Substitutions in a minibinder against a Halorubraceae phosphatase

The target is a dual specificity protein phosphatase family protein from Halorubraceae.

Target sequence: MNEIIPHLHIGDARTARALSEIDNPFDEVVTVGYARVLGRECPRESTTGDEFVFPDGPHEYETFEAAADYVLDAVESGEVTFVHCQAGVSRSCSVCAAVLAVHSGVDVDEARRRVKQVRPRVDPEQEVWSSATRYVDEHPRTD

Starting binder sequence: NYFDPDQEYRLELAYNRIAELVRENYPEEDFDFRLDYAFDKAMSALYLDPGVDLAAFVERMFQ

Predicted complex (target, then binder):
């Protein structure tokens, strides 16, 4: 896992599952993707379960938006938040970048660069990244 | 659940083949990431096109 800012962290499902073996430092473990095959379940430490899970490709924008709203609220409430998908490359990157952009008042491309700086392997799918861009356009910082 | 039992069986075969290919192409410290990454792509490919030749898709990822 990687720290984007003190209240926002990104990672993969393998890391989220490993949280059961330590003192989990996160107030929220937000799952936006994982493999439910081969006897695997949602990570036990997930605080959101399947509520915000969506495919890494075409998906319902409303699911992305709900996930981003939840994460943004947690971050702005001062909760230490971990956002993960299966590989920590696309879905979690896009949600984190959208949240960071709105929270910090930077454009979504700068937010993506900051996520990539701490997690170089991120490379969002086009459809998922489009939802991040839309989220930031529709949720401008107003304070 | 995205997949029916037949699709899950095809994904099990893909997972095992990906593990072999990752072992052949990457240093050991990268295995977990490369396995998770490639398997996530295989799942997405099957979800978007249930008729995909998943075995061929997996081989192409490691060309």

Every structure and outcome here is a computed prediction, and none has been confirmed by experiment.

Q: Each mutant is built on and compared with the reference, the best design so far, which to begin with is the starting binder. Phe33, on the binder's second helix, packs against the target's Val89 and Arg121. What does changing phenylalanine 33 to valine do?

A: It is predicted to weaken binding, and the mutant cannot be placed on the target with confidence. Valine is hydrophobic but short, so it probably cannot reach the surface that the ring covers.

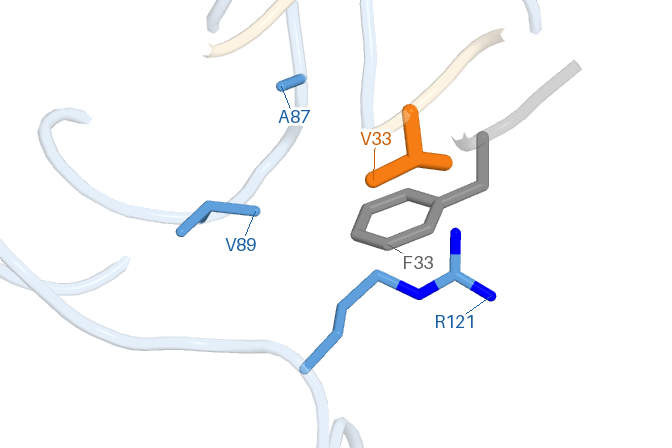
Phenylalanine 33 to valine near the target's Ala87, Val89 and Arg121, with the old side chain gray, the new one orange and target residues blue. In every panel, a dashed line is a polar contact in that particular model; the discussion ignores those that don't recur across predictions.

Q: Leucine is longer than valine. How does phenylalanine 33 to leucine fare against the same target residues, Val89 and Arg121?

A: Predicted binding weakens again, with no reliable docked arrangement. Hydrophobicity alone seems insufficient here, perhaps because a flat ring lies against valine and arginine better than a branched chain does.

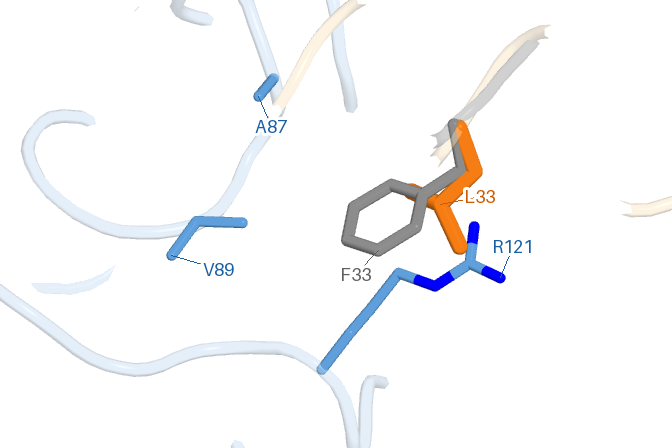
Phenylalanine 33 to leucine, overlaid on the reference's pose, with the target's Ala87, Val89 and Arg121.

Q: On the same helix, the binder's Asp32 packs against the target's Arg14 and forms a salt bridge with it, while its Ser44 only grazes the target's Asp56. What follows from aspartate 32 to asparagine together with serine 44 to asparagine?

A: The pair is predicted to strengthen binding, and this mutant becomes the reference. Asn32 gives up the salt bridge but still rests on Arg14. Asn44 packs against Asp56 and hydrogen bonds to its backbone, and the binder's Asp30 gains a salt bridge with the target's Arg121. The new contacts may outweigh the lost one, though neither substitution can be credited alone.

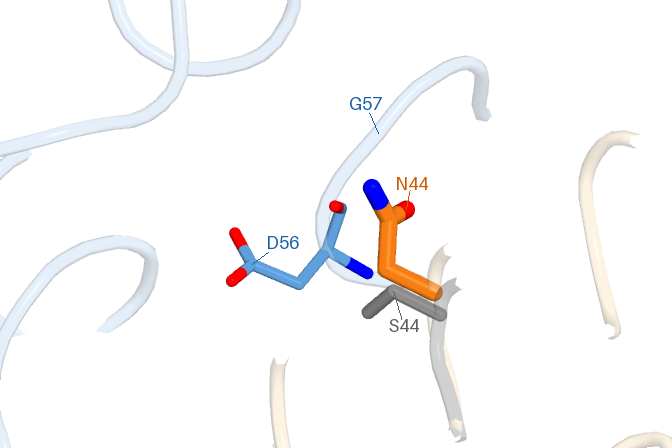
Serine 44 to asparagine beside the target's Asp56 and Gly57.

Q: What if the binder keeps a ring against the target's Val89 and Arg121, with phenylalanine 33 to histidine?

A: Weaker binding is predicted, and the mutant's position on the target is uncertain. Histidine's ring is smaller and more polar, which likely makes it a poorer partner for Val89.

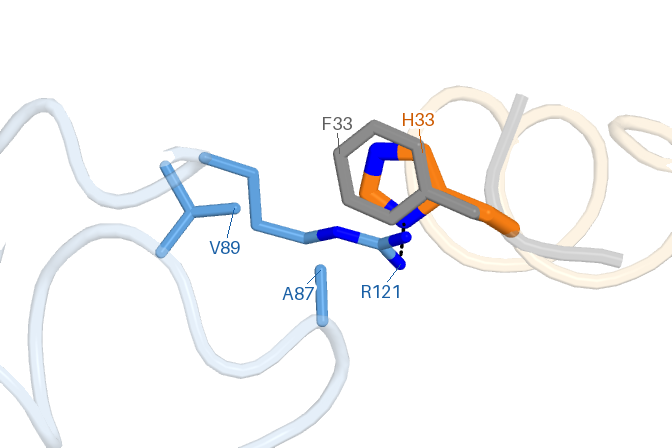
Phenylalanine 33 to histidine among the target's Ala87, Val89 and Arg121.

Q: The binder's Asn44 packs against the target's Asp56 and hydrogen bonds to its backbone. What comes of asparagine 44 to tryptophan?

A: The substitution is predicted to weaken binding greatly, leaving no trustworthy model of the complex. This version of the binder may be unable to accommodate so large a ring, but there are no dependable contacts to check that against.

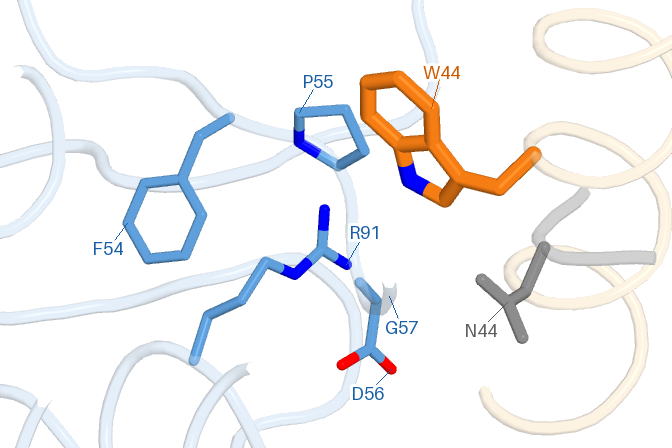
Asparagine 44 to tryptophan near the target's Phe54, Pro55, Asp56 and Arg91.

Q: Glutamine is flexible and can form hydrogen bonds. How does phenylalanine 33 to glutamine affect the binder, given the ring's packing on the target's Val89 and Arg121?

A: Predicted binding falls sharply, and no convincing pose emerges. Glutamine is neither aromatic nor hydrophobic, so it probably lacks both of the features that suit phenylalanine to this patch.

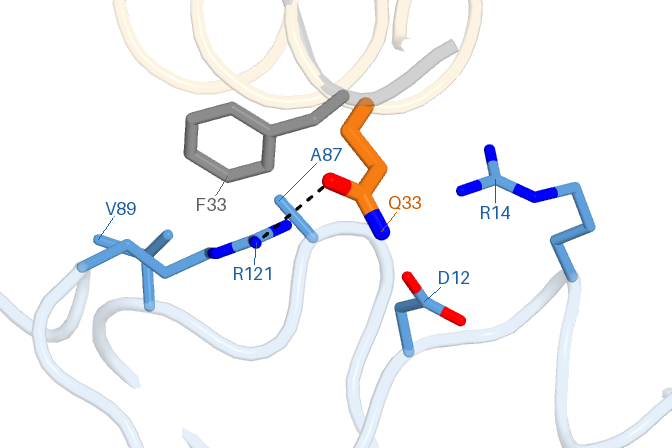
Phenylalanine 33 to glutamine, with target residues including Ala87, Val89 and Arg121.

Q: Tyr2, in the loop at the binder's N-terminus, lightly brushes the target's Val53, Phe54 and Pro55. What is the effect of tyrosine 2 to tryptophan?

A: This mutant is predicted to bind more strongly and takes over as the reference. Trp2 packs on Val53, plausibly because its larger ring reaches further across the hydrophobic surface. Elsewhere, the binder's Tyr15 gains packing on the target's Arg40, and the binder's Phe39 on the target's Leu38.

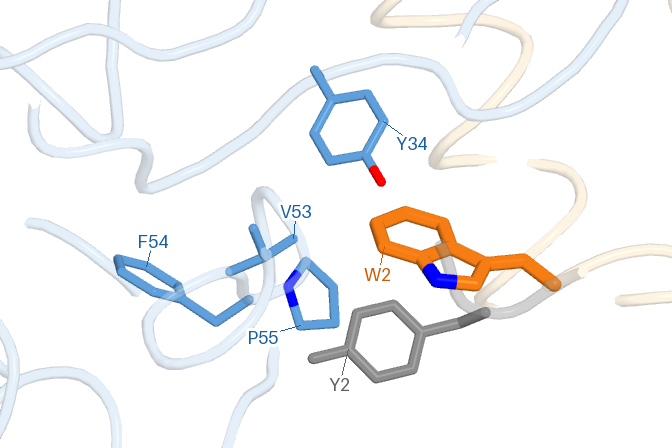
Tyrosine 2 to tryptophan beside the target's Tyr34, Val53, Phe54 and Pro55.

Q: With Trp2 in place, the binder's Asn44 still packs on the target's Asp56 and bonds to its backbone. What does asparagine 44 to tryptophan do in this setting?

A: It is predicted to weaken binding. Trp44 does find a place, on the target's Val53, Phe54 and Pro55, but the backbone hydrogen bond is gone. The binder's Trp2 picks up the target's Arg36, and its Leu48 shifts from the target's Pro58 to Pro55. Its Tyr47 loses Pro55, and its Tyr15 loses the target's Arg40. In this setting, the rearrangement seems to cost more than the ring brings.

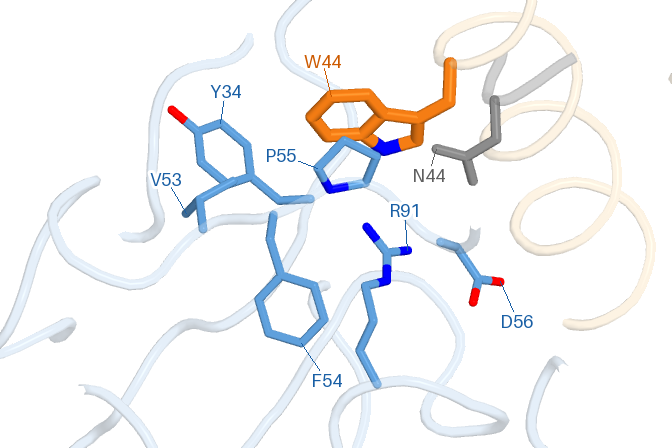
Asparagine 44 to tryptophan with the target's Val53, Phe54, Pro55 and Asp56.

Q: Leu35, on the binder's second helix, makes only glancing contact with the target's Arg14. Does leucine 35 to methionine make a difference?

A: A large loss of binding is predicted, with no dependable placement on the target. So faint a contact does not explain this. Leucine may instead be supporting the binder's own fold.

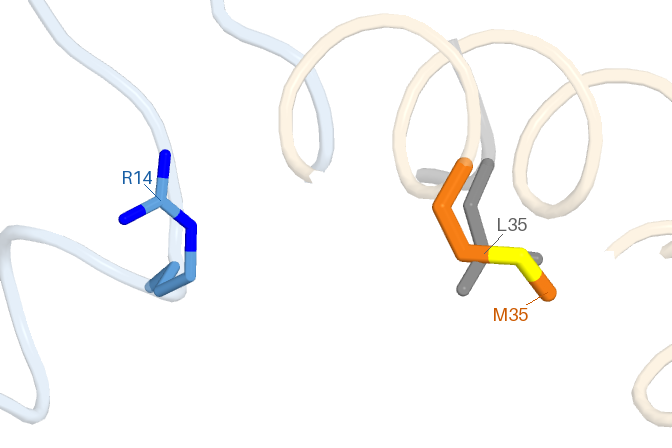
Leucine 35 to methionine near the target's Arg14.

Q: The binder's Asp36 forms a salt bridge with the target's Arg14 but also lies near the like charge of the target's Asp12. What happens with aspartate 36 to glutamate?

A: Binding is predicted to weaken although the charge is kept. Glu36 leaves Arg14, forming a salt bridge with the target's Arg40 and a hydrogen bond to its Gln86. The shorter aspartate apparently puts the charge in a more useful place.

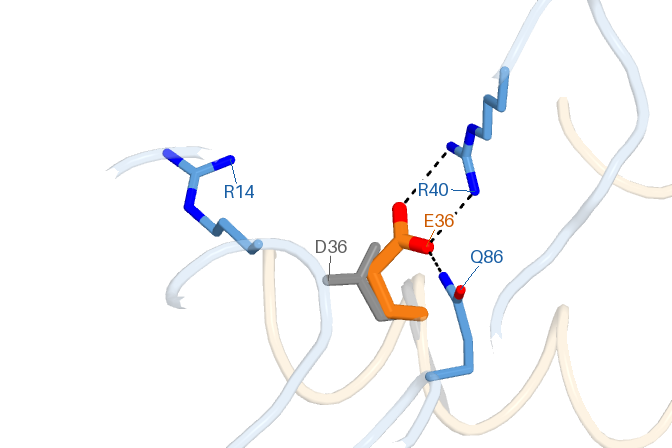
Aspartate 36 to glutamate among the target's Arg14, Arg40 and Gln86.

Q: The binder's Asn44 meets the target's Asp56 through packing and a backbone hydrogen bond. How does the longer amide fare in asparagine 44 to glutamine?

A: The prediction is for weaker binding. Gln44 keeps both interactions, so the contacts do not account for the difference. A more flexible chain may simply cost more to hold in place.

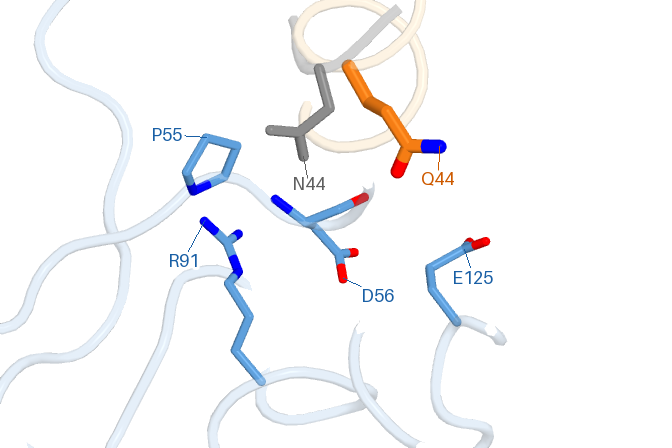
Asparagine 44 to glutamine with the target's Pro55, Asp56, Arg91 and Glu125.

Q: The binder's Asp36 is attracted by the target's Arg14 and lies close to its negatively charged Asp12. What does removing the charge, with aspartate 36 to glutamine, do?

A: It is predicted to weaken binding severely, and the docking becomes unreliable. The salt bridge with Arg14 is probably worth much more than any relief from repulsion.

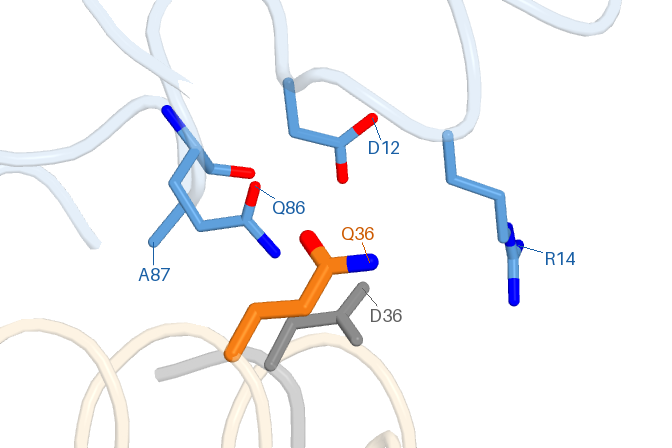
Aspartate 36 to glutamine near the target's Asp12, Arg14, Gln86 and Ala87.

Q: The binder's Asn32 rests on the target's Arg14, the residue with which Asp36 forms its salt bridge. What results from asparagine 32 to tyrosine combined with aspartate 36 to serine?

A: Together they are predicted to weaken binding. Tyr32 packs on the target's Asp12 and Arg14 and hydrogen bonds to the Arg14 backbone and to Gln86. Ser36 bonds to Gln86 too and packs on the target's Ala87.

Elsewhere, the binder's Asp30 pairs with Arg14, and its Tyr37 and Asn44 gain hydrogen bonds to the target's Asp123 and Glu125, respectively. However, the binder's Glu12, Tyr15 and Phe39 lose packing on the target's Leu38, Arg40 and Ala35, respectively. The new bonds may not make up for that packing and the Asp36 salt bridge, but the two substitutions cannot be judged separately.

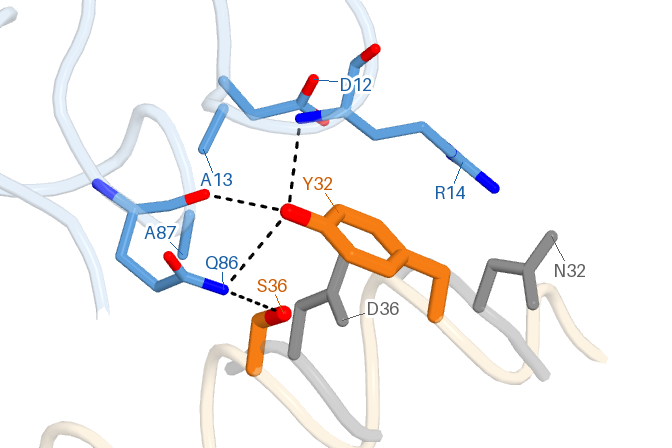
Asparagine 32 to tyrosine and aspartate 36 to serine, with the target's Asp12, Arg14, Gln86 and Ala87.

Q: The binder's Asp40 packs on the target's Gln86, forms a salt bridge with its Arg91 and sits near its negatively charged Asp56. What is the outcome of aspartate 40 to leucine?

A: Much weaker binding is predicted, and the complex cannot be modelled with confidence. Leucine likely leaves Arg91 without a partner while putting a nonpolar group among polar ones.

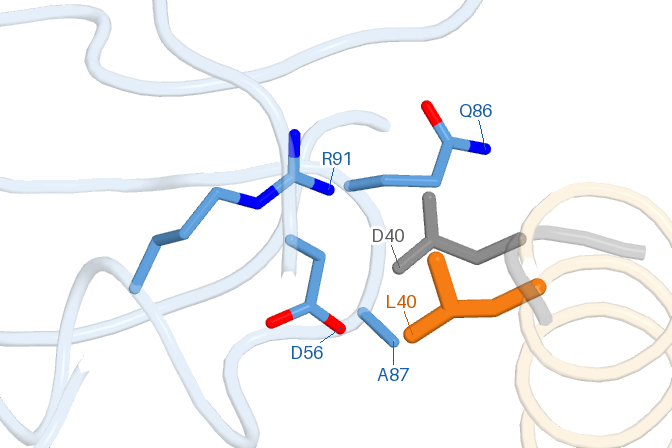
Aspartate 40 to leucine among the target's Asp56, Gln86, Ala87 and Arg91.

Q: Glu12, on the binder's first helix, packs against the target's Leu38. What does glutamate 12 to glutamine bring?

A: This substitution is predicted to weaken binding. Gln12 still packs on Leu38, while the binder's Tyr15 loses contact with the target's Arg40. The negative charge may help near this arginine-bearing loop, though the contacts do not establish that.

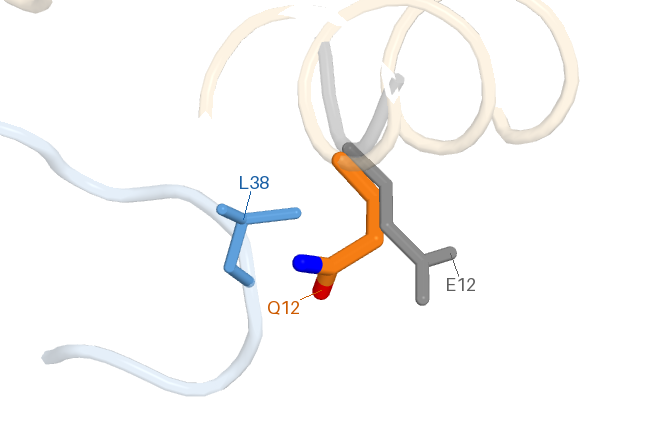
Glutamate 12 to glutamine beside the target's Leu38.

Q: Phe39, on the binder's second helix, packs against the target's Ala35, Val37 and Leu38. How does phenylalanine 39 to leucine turn out?

A: Predicted binding strengthens, making this mutant the reference. Leu39 keeps Ala35 and Val37 but no longer touches Leu38. The binder's Tyr15 loses the target's Arg40, while its Asp36 gains a backbone hydrogen bond with the target's Gln86. The smaller side chain may let the helix settle more favorably.

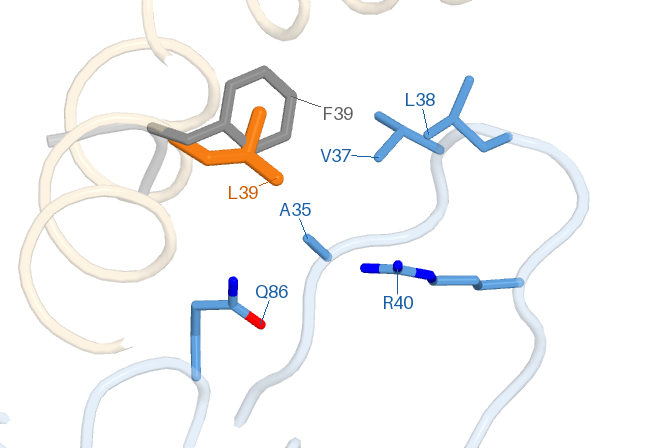
Phenylalanine 39 to leucine with the target's Ala35, Val37, Leu38 and Gln86.

Q: In the binder carrying Leu39, Phe33 still lies against the target's Val89 and Arg121. What does phenylalanine 33 to leucine do now?

A: It is predicted to weaken binding markedly, again without a credible pose. The same exchange that helps at position 39 hurts here, which suggests that this patch needs the broad aromatic face.

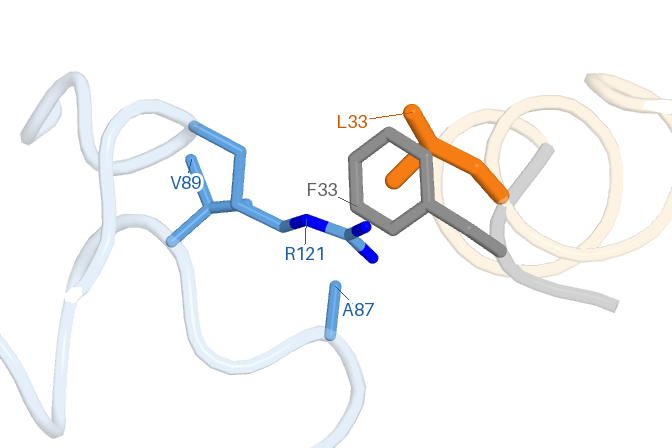
Phenylalanine 33 to leucine near the target's Ala87, Val89 and Arg121.

Q: In the reference with Trp2 and Leu39, the binder's Asn44 packs on the target's Asp56 without the earlier hydrogen bond. How does asparagine 44 to tryptophan fare here?

A: It is predicted to strengthen binding, and the mutant becomes the reference. Trp44 covers the target's Val53, Phe54 and Pro55. The binder's Trp2, Asp30 and Phe33 gain, respectively, packing on the target's Arg36, a salt bridge with its Arg121 and packing on its Ala87. The binder's Tyr47 loses Pro55.

Only Leu39 distinguishes this mutant from the previous one with Trp44. It may let the binder seat the large ring more comfortably, and asparagine now has no hydrogen bond to give up.

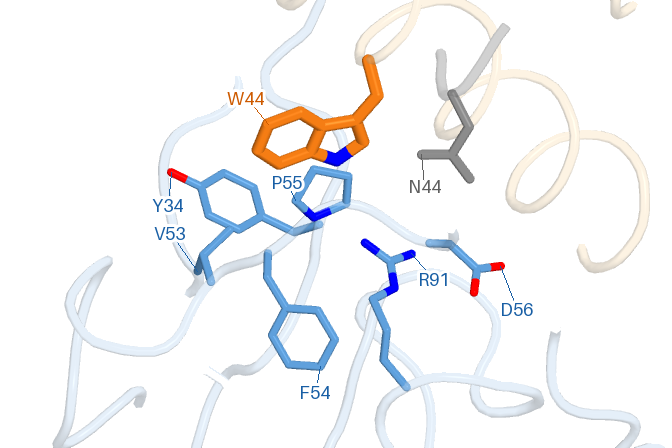
Asparagine 44 to tryptophan against the target's Val53, Phe54 and Pro55, with Asp56 and Arg91 also drawn.

That mutant is the best design overall. Relative to the start, it carries tyrosine 2 to tryptophan, aspartate 32 to asparagine, phenylalanine 39 to leucine and serine 44 to tryptophan. Its interface is modelled with confidence, and it is predicted to bind far more strongly than the starting binder.

Final binder sequence: NWFDPDQEYRLELAYNRIAELVRENYPEEDFNFRLDYALDKAMWALYLDPGVDLAAFVERMFQ

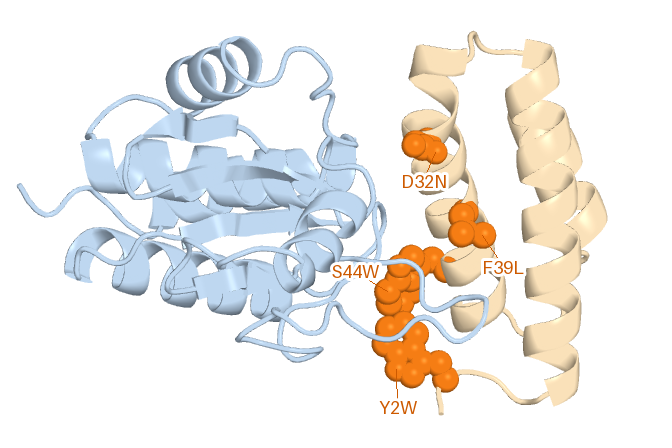
The final complex, with the target pale blue, the binder pale orange and side chains that differ from the start as orange spheres.

The predictions favor a binder whose second helix carries most of the interface. Position 33 calls for a large hydrophobic ring, phenylalanine among those tried, against the target's Ala87, Val89 and Arg121. Positions 36 and 40 favor aspartates paired with the target's Arg14 and Arg91, and neutral asparagine is accepted at 32. The binder's Asp30, Tyr37 and Lys41, never varied, add polar contacts to the target's Arg121, Glu125 and Asp56.

Against the target's loop from Ala35 to Leu38, the predictions prefer leucine to phenylalanine at binder position 39 and glutamate to glutamine at 12. Tryptophan is favored at binder position 2, and also at 44 over the target's Val53 to Pro55, though there only once Trp2 and Leu39 are both present.

The predictions argue against smaller or more polar residues at binder position 33, a longer or neutral side chain at 36, leucine at 40, glutamine at 44 and methionine at 35, even though that last position hardly meets the target.